Mutating a minibinder against an SCP2 domain-containing protein

The target was an SCP2 domain-containing protein from a Candidatus Bathyarchaeota archaeon.

Target sequence: MVHIPLIFKLFEDIKSELENRLSLTPNVGGKTTIEFETPYGNIRFSINGGEVNLNVEEEPSVKIFFDSNSFTRMIFGVETIEDLVFENMVRIHTTQYIGRVISMVKALFPRRTWFMSPIDHW

Starting binder sequence: NYYKKRIKSLLKRMEKLIKELEKKNKGDPEKQKSIKEYKLFLKHLRKAFKYLLKTAGSSKDSKRFREKATHFIKRLKIIIKIIKEDN

All structures and outcomes here were computed predictions, not laboratory measurements.

The first variant changed binder arginine 75 to isoleucine and aspartate 86 to serine. Arg75 had packed against target Ile14, Ile75 and Phe76, hydrogen-bonded to the Ile75 backbone and formed a salt bridge with Glu17. Asp86 had paired with target Lys9. The prediction was a loss for binding against the reference, the best design so far, here the starting binder. The isoleucine touched only target Phe76 and Trp114, and the serine hydrogen-bonded to Lys9. Either lost salt bridge could have contributed.

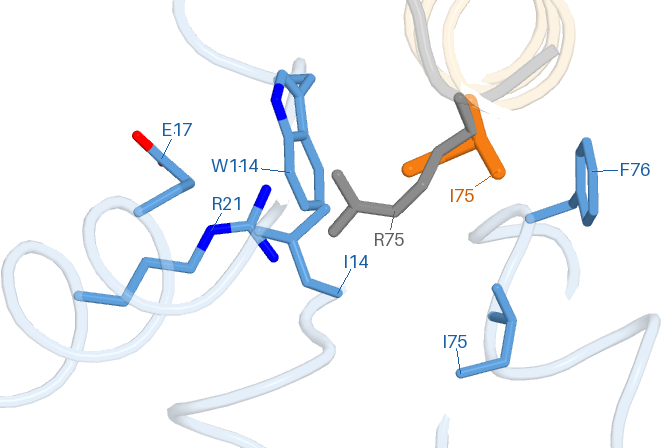
Arginine 75 to isoleucine near target Ile14, Glu17 and Phe76, with the old side chain gray, the new one orange and target residues blue. Only one of the repeated predictions is pictured each time, with dashes for its possible hydrogen bonds; the description keeps to bonds found in a majority of the models.

Binder glutamate 67 to arginine replaced a residue that had rested on target Thr113 and Trp114 and hydrogen-bonded to the latter's backbone. By the model's reckoning, this variant bound about as well as the reference, which was retained. Arg67 paired with target Asp120 but sat near the positive Arg112, so attraction and repulsion may have cancelled.

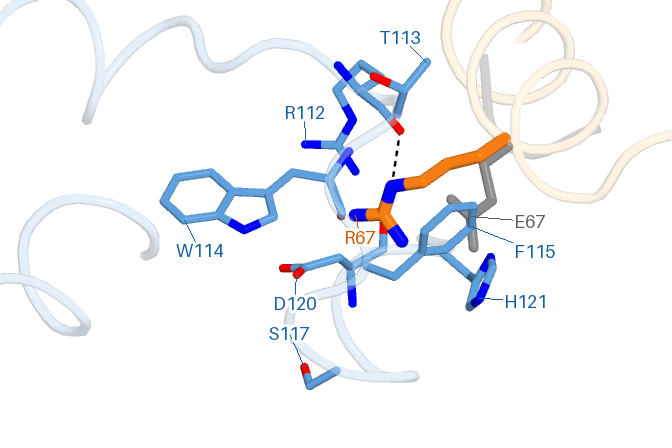
Glutamate 67 to arginine near target Arg112, Trp114 and Asp120.

Binder lysine 68 to glutamate was combined with arginine 75 to isoleucine. Lys68 had only grazed target Arg111, Arg112 and Thr113, while Arg75 had bridged Glu17 and the hydrophobic patch around Phe76. The variant behaved in prediction as a compromised binder and was dropped. Glu68 gained a salt bridge to target Arg112, but the isoleucine kept only Phe76. The new charge pair apparently did not make up for the arginine's contacts.

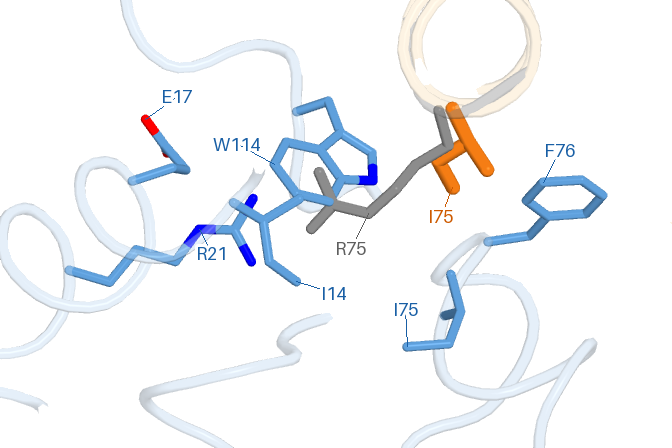
Arginine 75 to isoleucine near target Glu17, Ile75 and Phe76.

Binder lysine 47 to glutamate altered a second-helix residue with no consistent target contact. Predicted affinity stood above that of the reference, and this variant took its place. Glu47 hydrogen-bonded to target Asn69, while binder Leu40 gained contact with target Pro39 and binder His44 with Tyr40. An acid probably suited this spot better because target Arg73 lay nearby.

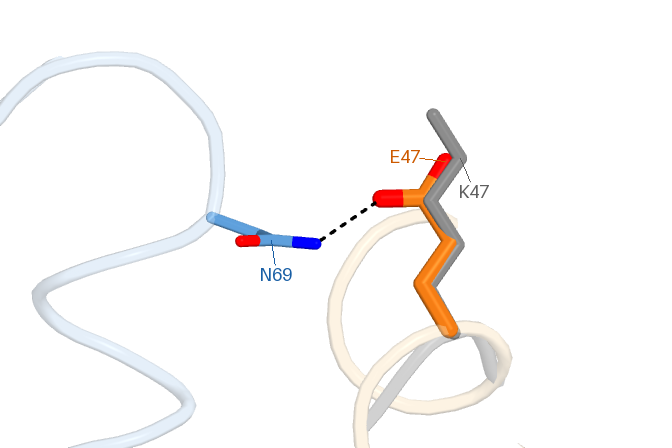
Lysine 47 to glutamate beside target Asn69.

Binder lysine 63 to methionine came with glutamate 67 to asparagine. In the new reference, Lys63 had only brushed target Phe115, and Glu67 had done the same with Arg112 and Thr113. Binding was expected to stay level, and neither mutation was kept. Both new residues packed against target Trp114, and Asn67 hydrogen-bonded to the backbone there and at Thr113. Contacts along this loop seemed to add little.

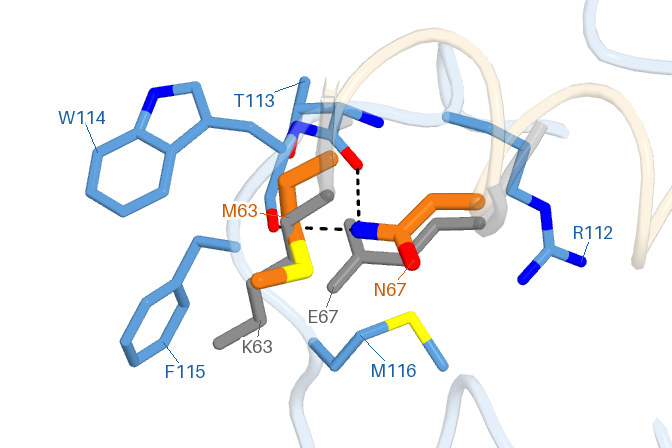
Lysine 63 to methionine and glutamate 67 to asparagine near target Thr113 and Trp114.

Binder glutamate 37 to valine removed a side chain that had hydrogen-bonded to target His3 and the Leu6 backbone. Due to this mutation, the predicted interaction was severely undermined, and the reference stood. The model could not place the binder reliably. Valine has no polar group for those bonds and favors helices less, and either could have mattered.

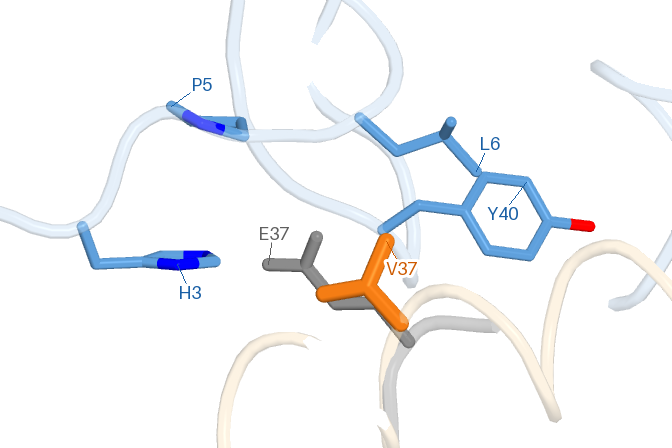
Glutamate 37 to valine, laid onto the reference pose near target His3 and Leu6.

Another variant changed binder leucine 40 to isoleucine and phenylalanine 72 to tyrosine. Leu40 had lain against target Pro39 and Tyr40, and Phe72 against target Phe76 and Val78. The model saw a large loss for binding, so both were discarded. Ile40 lost Pro39, and Tyr72 lost Val78. Different branching at one site or an added hydroxyl at the other may have spoiled a close hydrophobic fit.

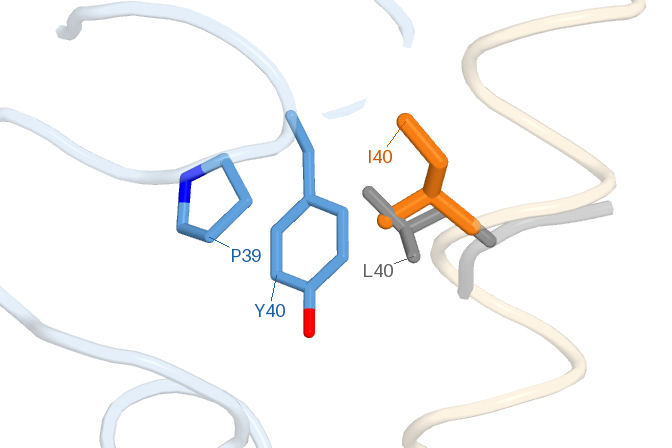
Leucine 40 to isoleucine beside target Pro39 and Tyr40.

Binder glutamate 37 to methionine was paired with isoleucine 78 to lysine. Glu37 had held target His3 and the Leu6 backbone, and Ile78 had packed against target Asp13. By the model's reckoning, this was a far weaker binder, and it was set aside. No trustworthy pose emerged. Methionine, like valine, could not replace the glutamate's hydrogen bonds, although the lysine may have done harm too.

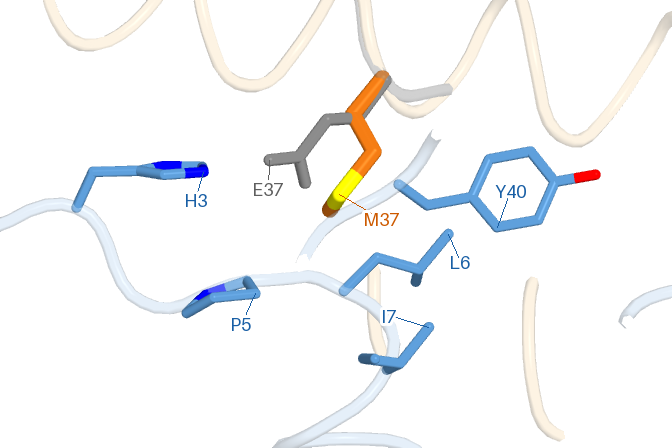
Glutamate 37 to methionine, laid onto the reference pose near target His3, Pro5 and Leu6.

Binder glutamate 37 to alanine accompanied histidine 44 to aspartate. Glu37 had bonded to target His3 and Leu6, while His44 had touched target Tyr40, Ser68, Asn69 and Thr72. The modelled variant behaved as a poorer binder and was not kept. Ala37 scarcely reached target Tyr40, and Asp44 kept Tyr40 and Asn69 but lost Ser68 and Thr72. The result again suggested a need for polarity at 37, with the aspartate's share unresolved.

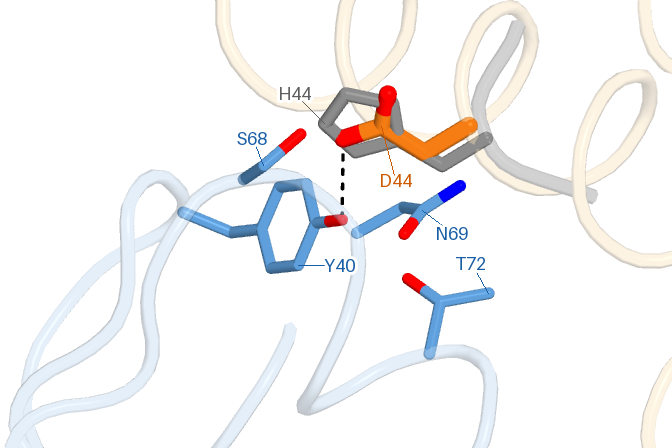
Histidine 44 to aspartate among target Tyr40, Ser68, Asn69 and Thr72.

Binder leucine 45 to histidine was tried with lysine 74 to leucine. Leu45 had sat on target Thr72 and Phe76, whereas Lys74 had hardly met Glu17. Predicted affinity fell far below that of the reference, which remained. The binder's position became uncertain. A polar ring on the hydrophobic patch was the likelier cause, though it was not tested alone.

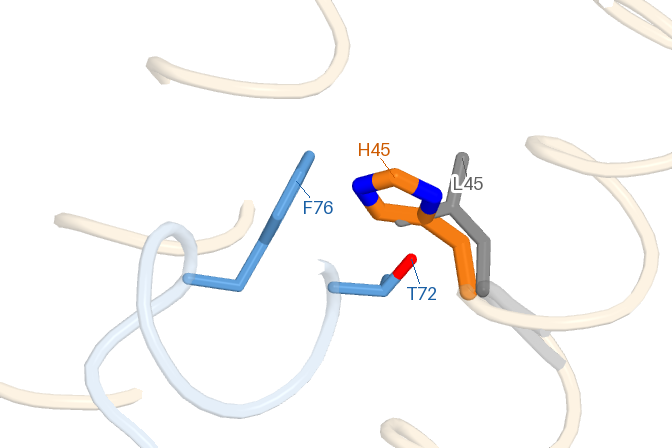
Leucine 45 to histidine, laid onto the reference pose against target Thr72 and Phe76.

Binder serine 34 to aspartate came with threonine 55 to arginine. Ser34 had hydrogen-bonded to target His3, and Thr55 had lacked a lasting partner. Binding was expected to increase, and the variant became the reference. Asp34 kept the His3 bond, and Arg55 reached the backbone of target Val78 despite the nearby Arg111. Binder Ala48, Tyr51 and Leu52 gained packing on target Arg73 or Val78, while binder Glu37 lost its hydrogen bonds. This end of the second helix may have seated better, but neither mutation could be credited separately.

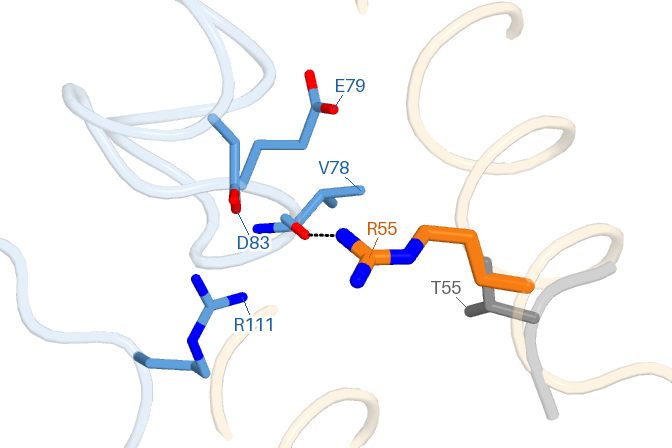
Threonine 55 to arginine near target Val78, Glu79 and Arg111.

Binder arginine 75 to isoleucine was then made alone. Arg75 had still contacted target Ile14, Glu17, Phe76 and the Ile75 backbone. The predicted interaction was badly undermined, and the arginine stayed. Isoleucine touched only target Phe76, and binder Phe41, Ala48 and Leu52 also lost packing. This site apparently needed both a long stalk for the hydrophobic surface and a charged tip for Glu17.

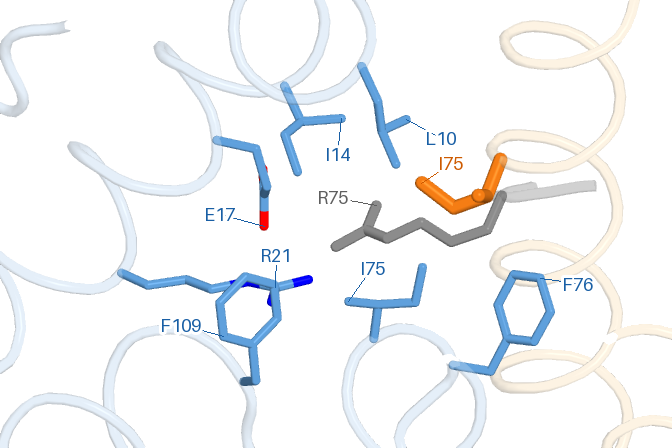
Arginine 75 to isoleucine among target Ile14, Glu17, Ile75 and Phe76.

Binder phenylalanine 72 to alanine was combined with arginine 75 to phenylalanine. Phe72 had covered target Phe76 and Val78, and Arg75 had spanned Ile14, Phe76 and Glu17. The prediction was a heavy loss for binding, leaving the reference unchanged. Phe75 packed against target Leu10, Ile75, Phe76 and Trp114, while Ala72 lost Val78. The extra hydrophobic contact seemingly could not replace the polar bonds at 75 and the ring at 72.

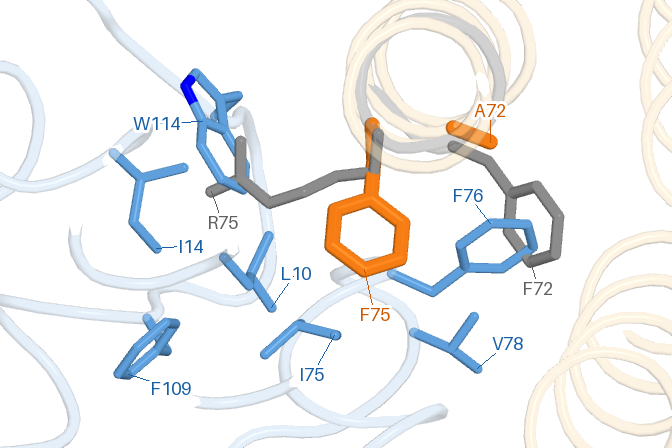
Phenylalanine 72 to alanine and arginine 75 to phenylalanine near target Leu10, Phe76 and Val78.

Binder lysine 63 to tyrosine came with histidine 71 to tyrosine. Lys63 had skimmed target Asp120, and His71 had packed against Phe76 and Thr113. By the model's reckoning, the variant only matched the reference, which was kept. Tyr63 made marginal contact with target Trp114, while Tyr71 added hydrogen bonds to Glu17 and Arg21. The contacts did not explain why these bonds brought no gain.

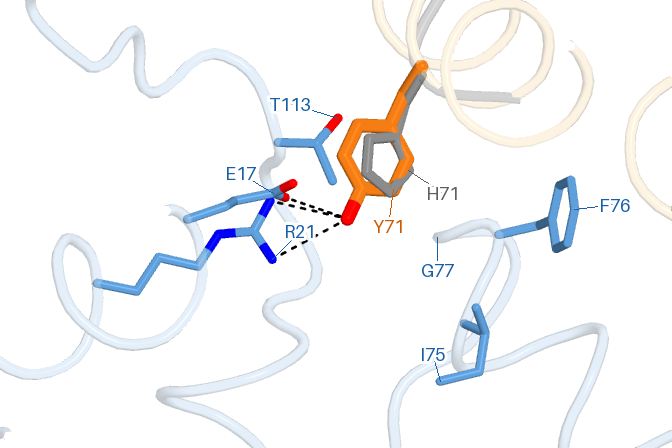
Histidine 71 to tyrosine near target Glu17, Arg21, Phe76 and Thr113.

Binder histidine 44 to glycine was made with lysine 74 to arginine. His44 had contacted target Pro39, Tyr40, Ser68, Asn69 and Thr72, and Lys74 had by now paired with Glu17. The modelled variant behaved as an improved binder and became the reference. The Gly44 backbone hydrogen-bonded to target Thr72, while Arg74 found no stable partner. Binder Glu37 recovered its hydrogen bonds and binder Phe41 reached target Ile7, though binder Glu47 lost its bond to Asn69. Removing the histidine may have let the helix settle closer, but the two mutations were not separated.

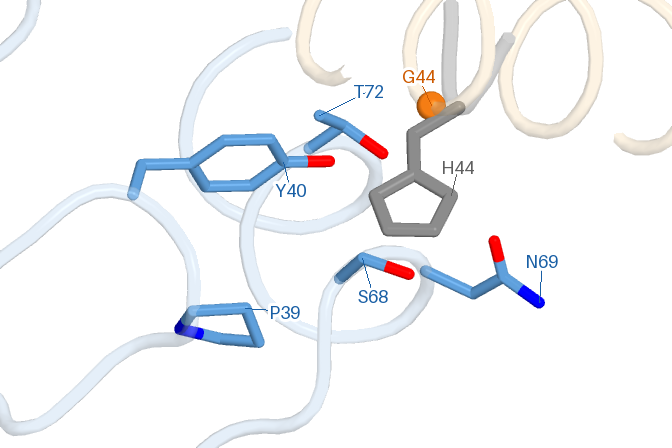
Histidine 44 to glycine near target Tyr40, Asn69 and Thr72.

Binder arginine 75 to isoleucine was tested on this reference, where Arg75 had retained its contacts with target Ile14, Glu17, Ile75 and Phe76. Predicted affinity stood far below that of the reference, and the mutation was rejected. Isoleucine again kept only Phe76, and binder Phe41 lost target Phe71, Thr72 and Phe76. The arginine thus seemed to help seat the neighboring helix too.

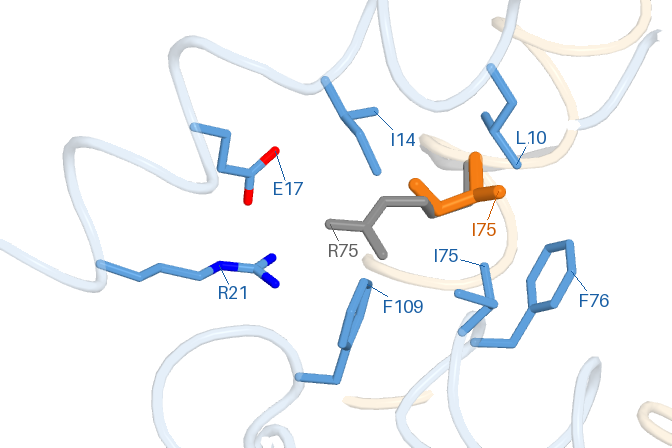
Arginine 75 to isoleucine near target Leu10, Ile14, Glu17 and Phe76.

Binder aspartate 28 to asparagine accompanied tyrosine 51 to leucine. Asp28, in a loop, had made no regular target contact. Tyr51 had packed against target Arg73, Val78 and Glu79 and hydrogen-bonded to Glu79 and Glu87. Binding was expected to decrease sharply, so the reference held. Leu51 kept the packing but neither hydrogen bond, and Asn28 remained without a partner. The missing hydroxyl was the likelier cause, even though binder Arg55 gained salt bridges to both glutamates.

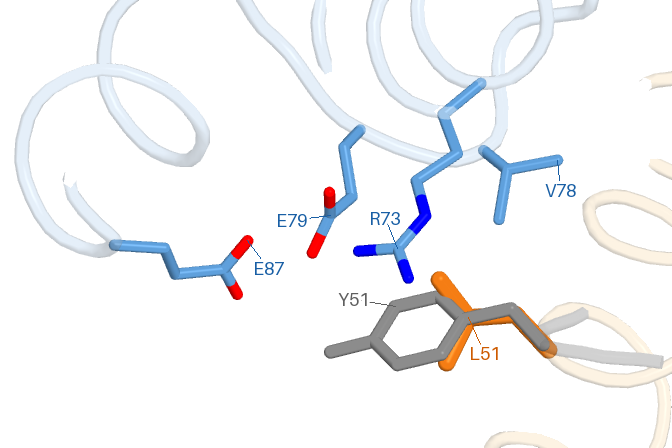
Tyrosine 51 to leucine among target Arg73, Val78, Glu79 and Glu87.

The best design carried serine 34 to aspartate, histidine 44 to glycine, lysine 47 to glutamate, threonine 55 to arginine and lysine 74 to arginine. It was predicted to bind far better than the starting binder, with a confidently modelled interface.

Final binder sequence: NYYKKRIKSLLKRMEKLIKELEKKNKGDPEKQKDIKEYKLFLKGLREAFKYLLKRAGSSKDSKRFREKATHFIRRLKIIIKIIKEDN

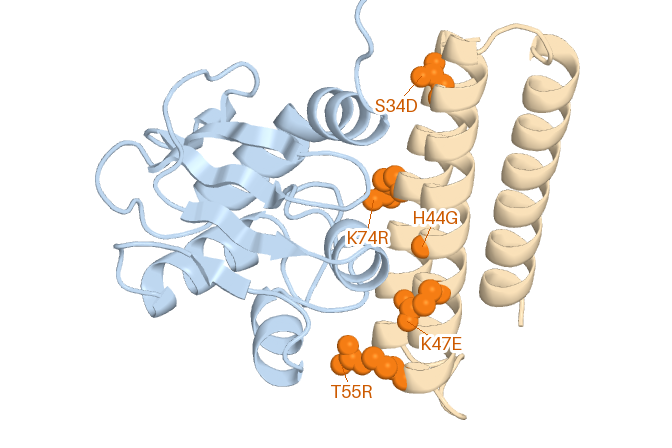
The whole final complex, with the target pale blue, the binder pale orange and side chains that differ from the start as orange spheres.

Overall, the predictions favored hydrophobic binder residues, Phe41, Leu45 and Phe72, around target Phe76, with polar anchors surrounding them. The best-supported anchors were Arg75, reaching target Glu17, and Glu37, facing target His3 and the Leu6 backbone, followed by Tyr51, bonding to target Glu79 and Glu87. An acid was favored at binder position 47, where it ended up paired with target Arg73. Glycine at 44 and arginine at 55 also fitted, though each arrived with a second mutation. Changes at binder positions 63, 67 and 71 offered no predicted gain. The predictions argued against nonpolar replacements at 37 and 75 and, less conclusively, against losing the hydroxyl at 51, adding polarity at 45 or reshaping the side chains at 40 and 72.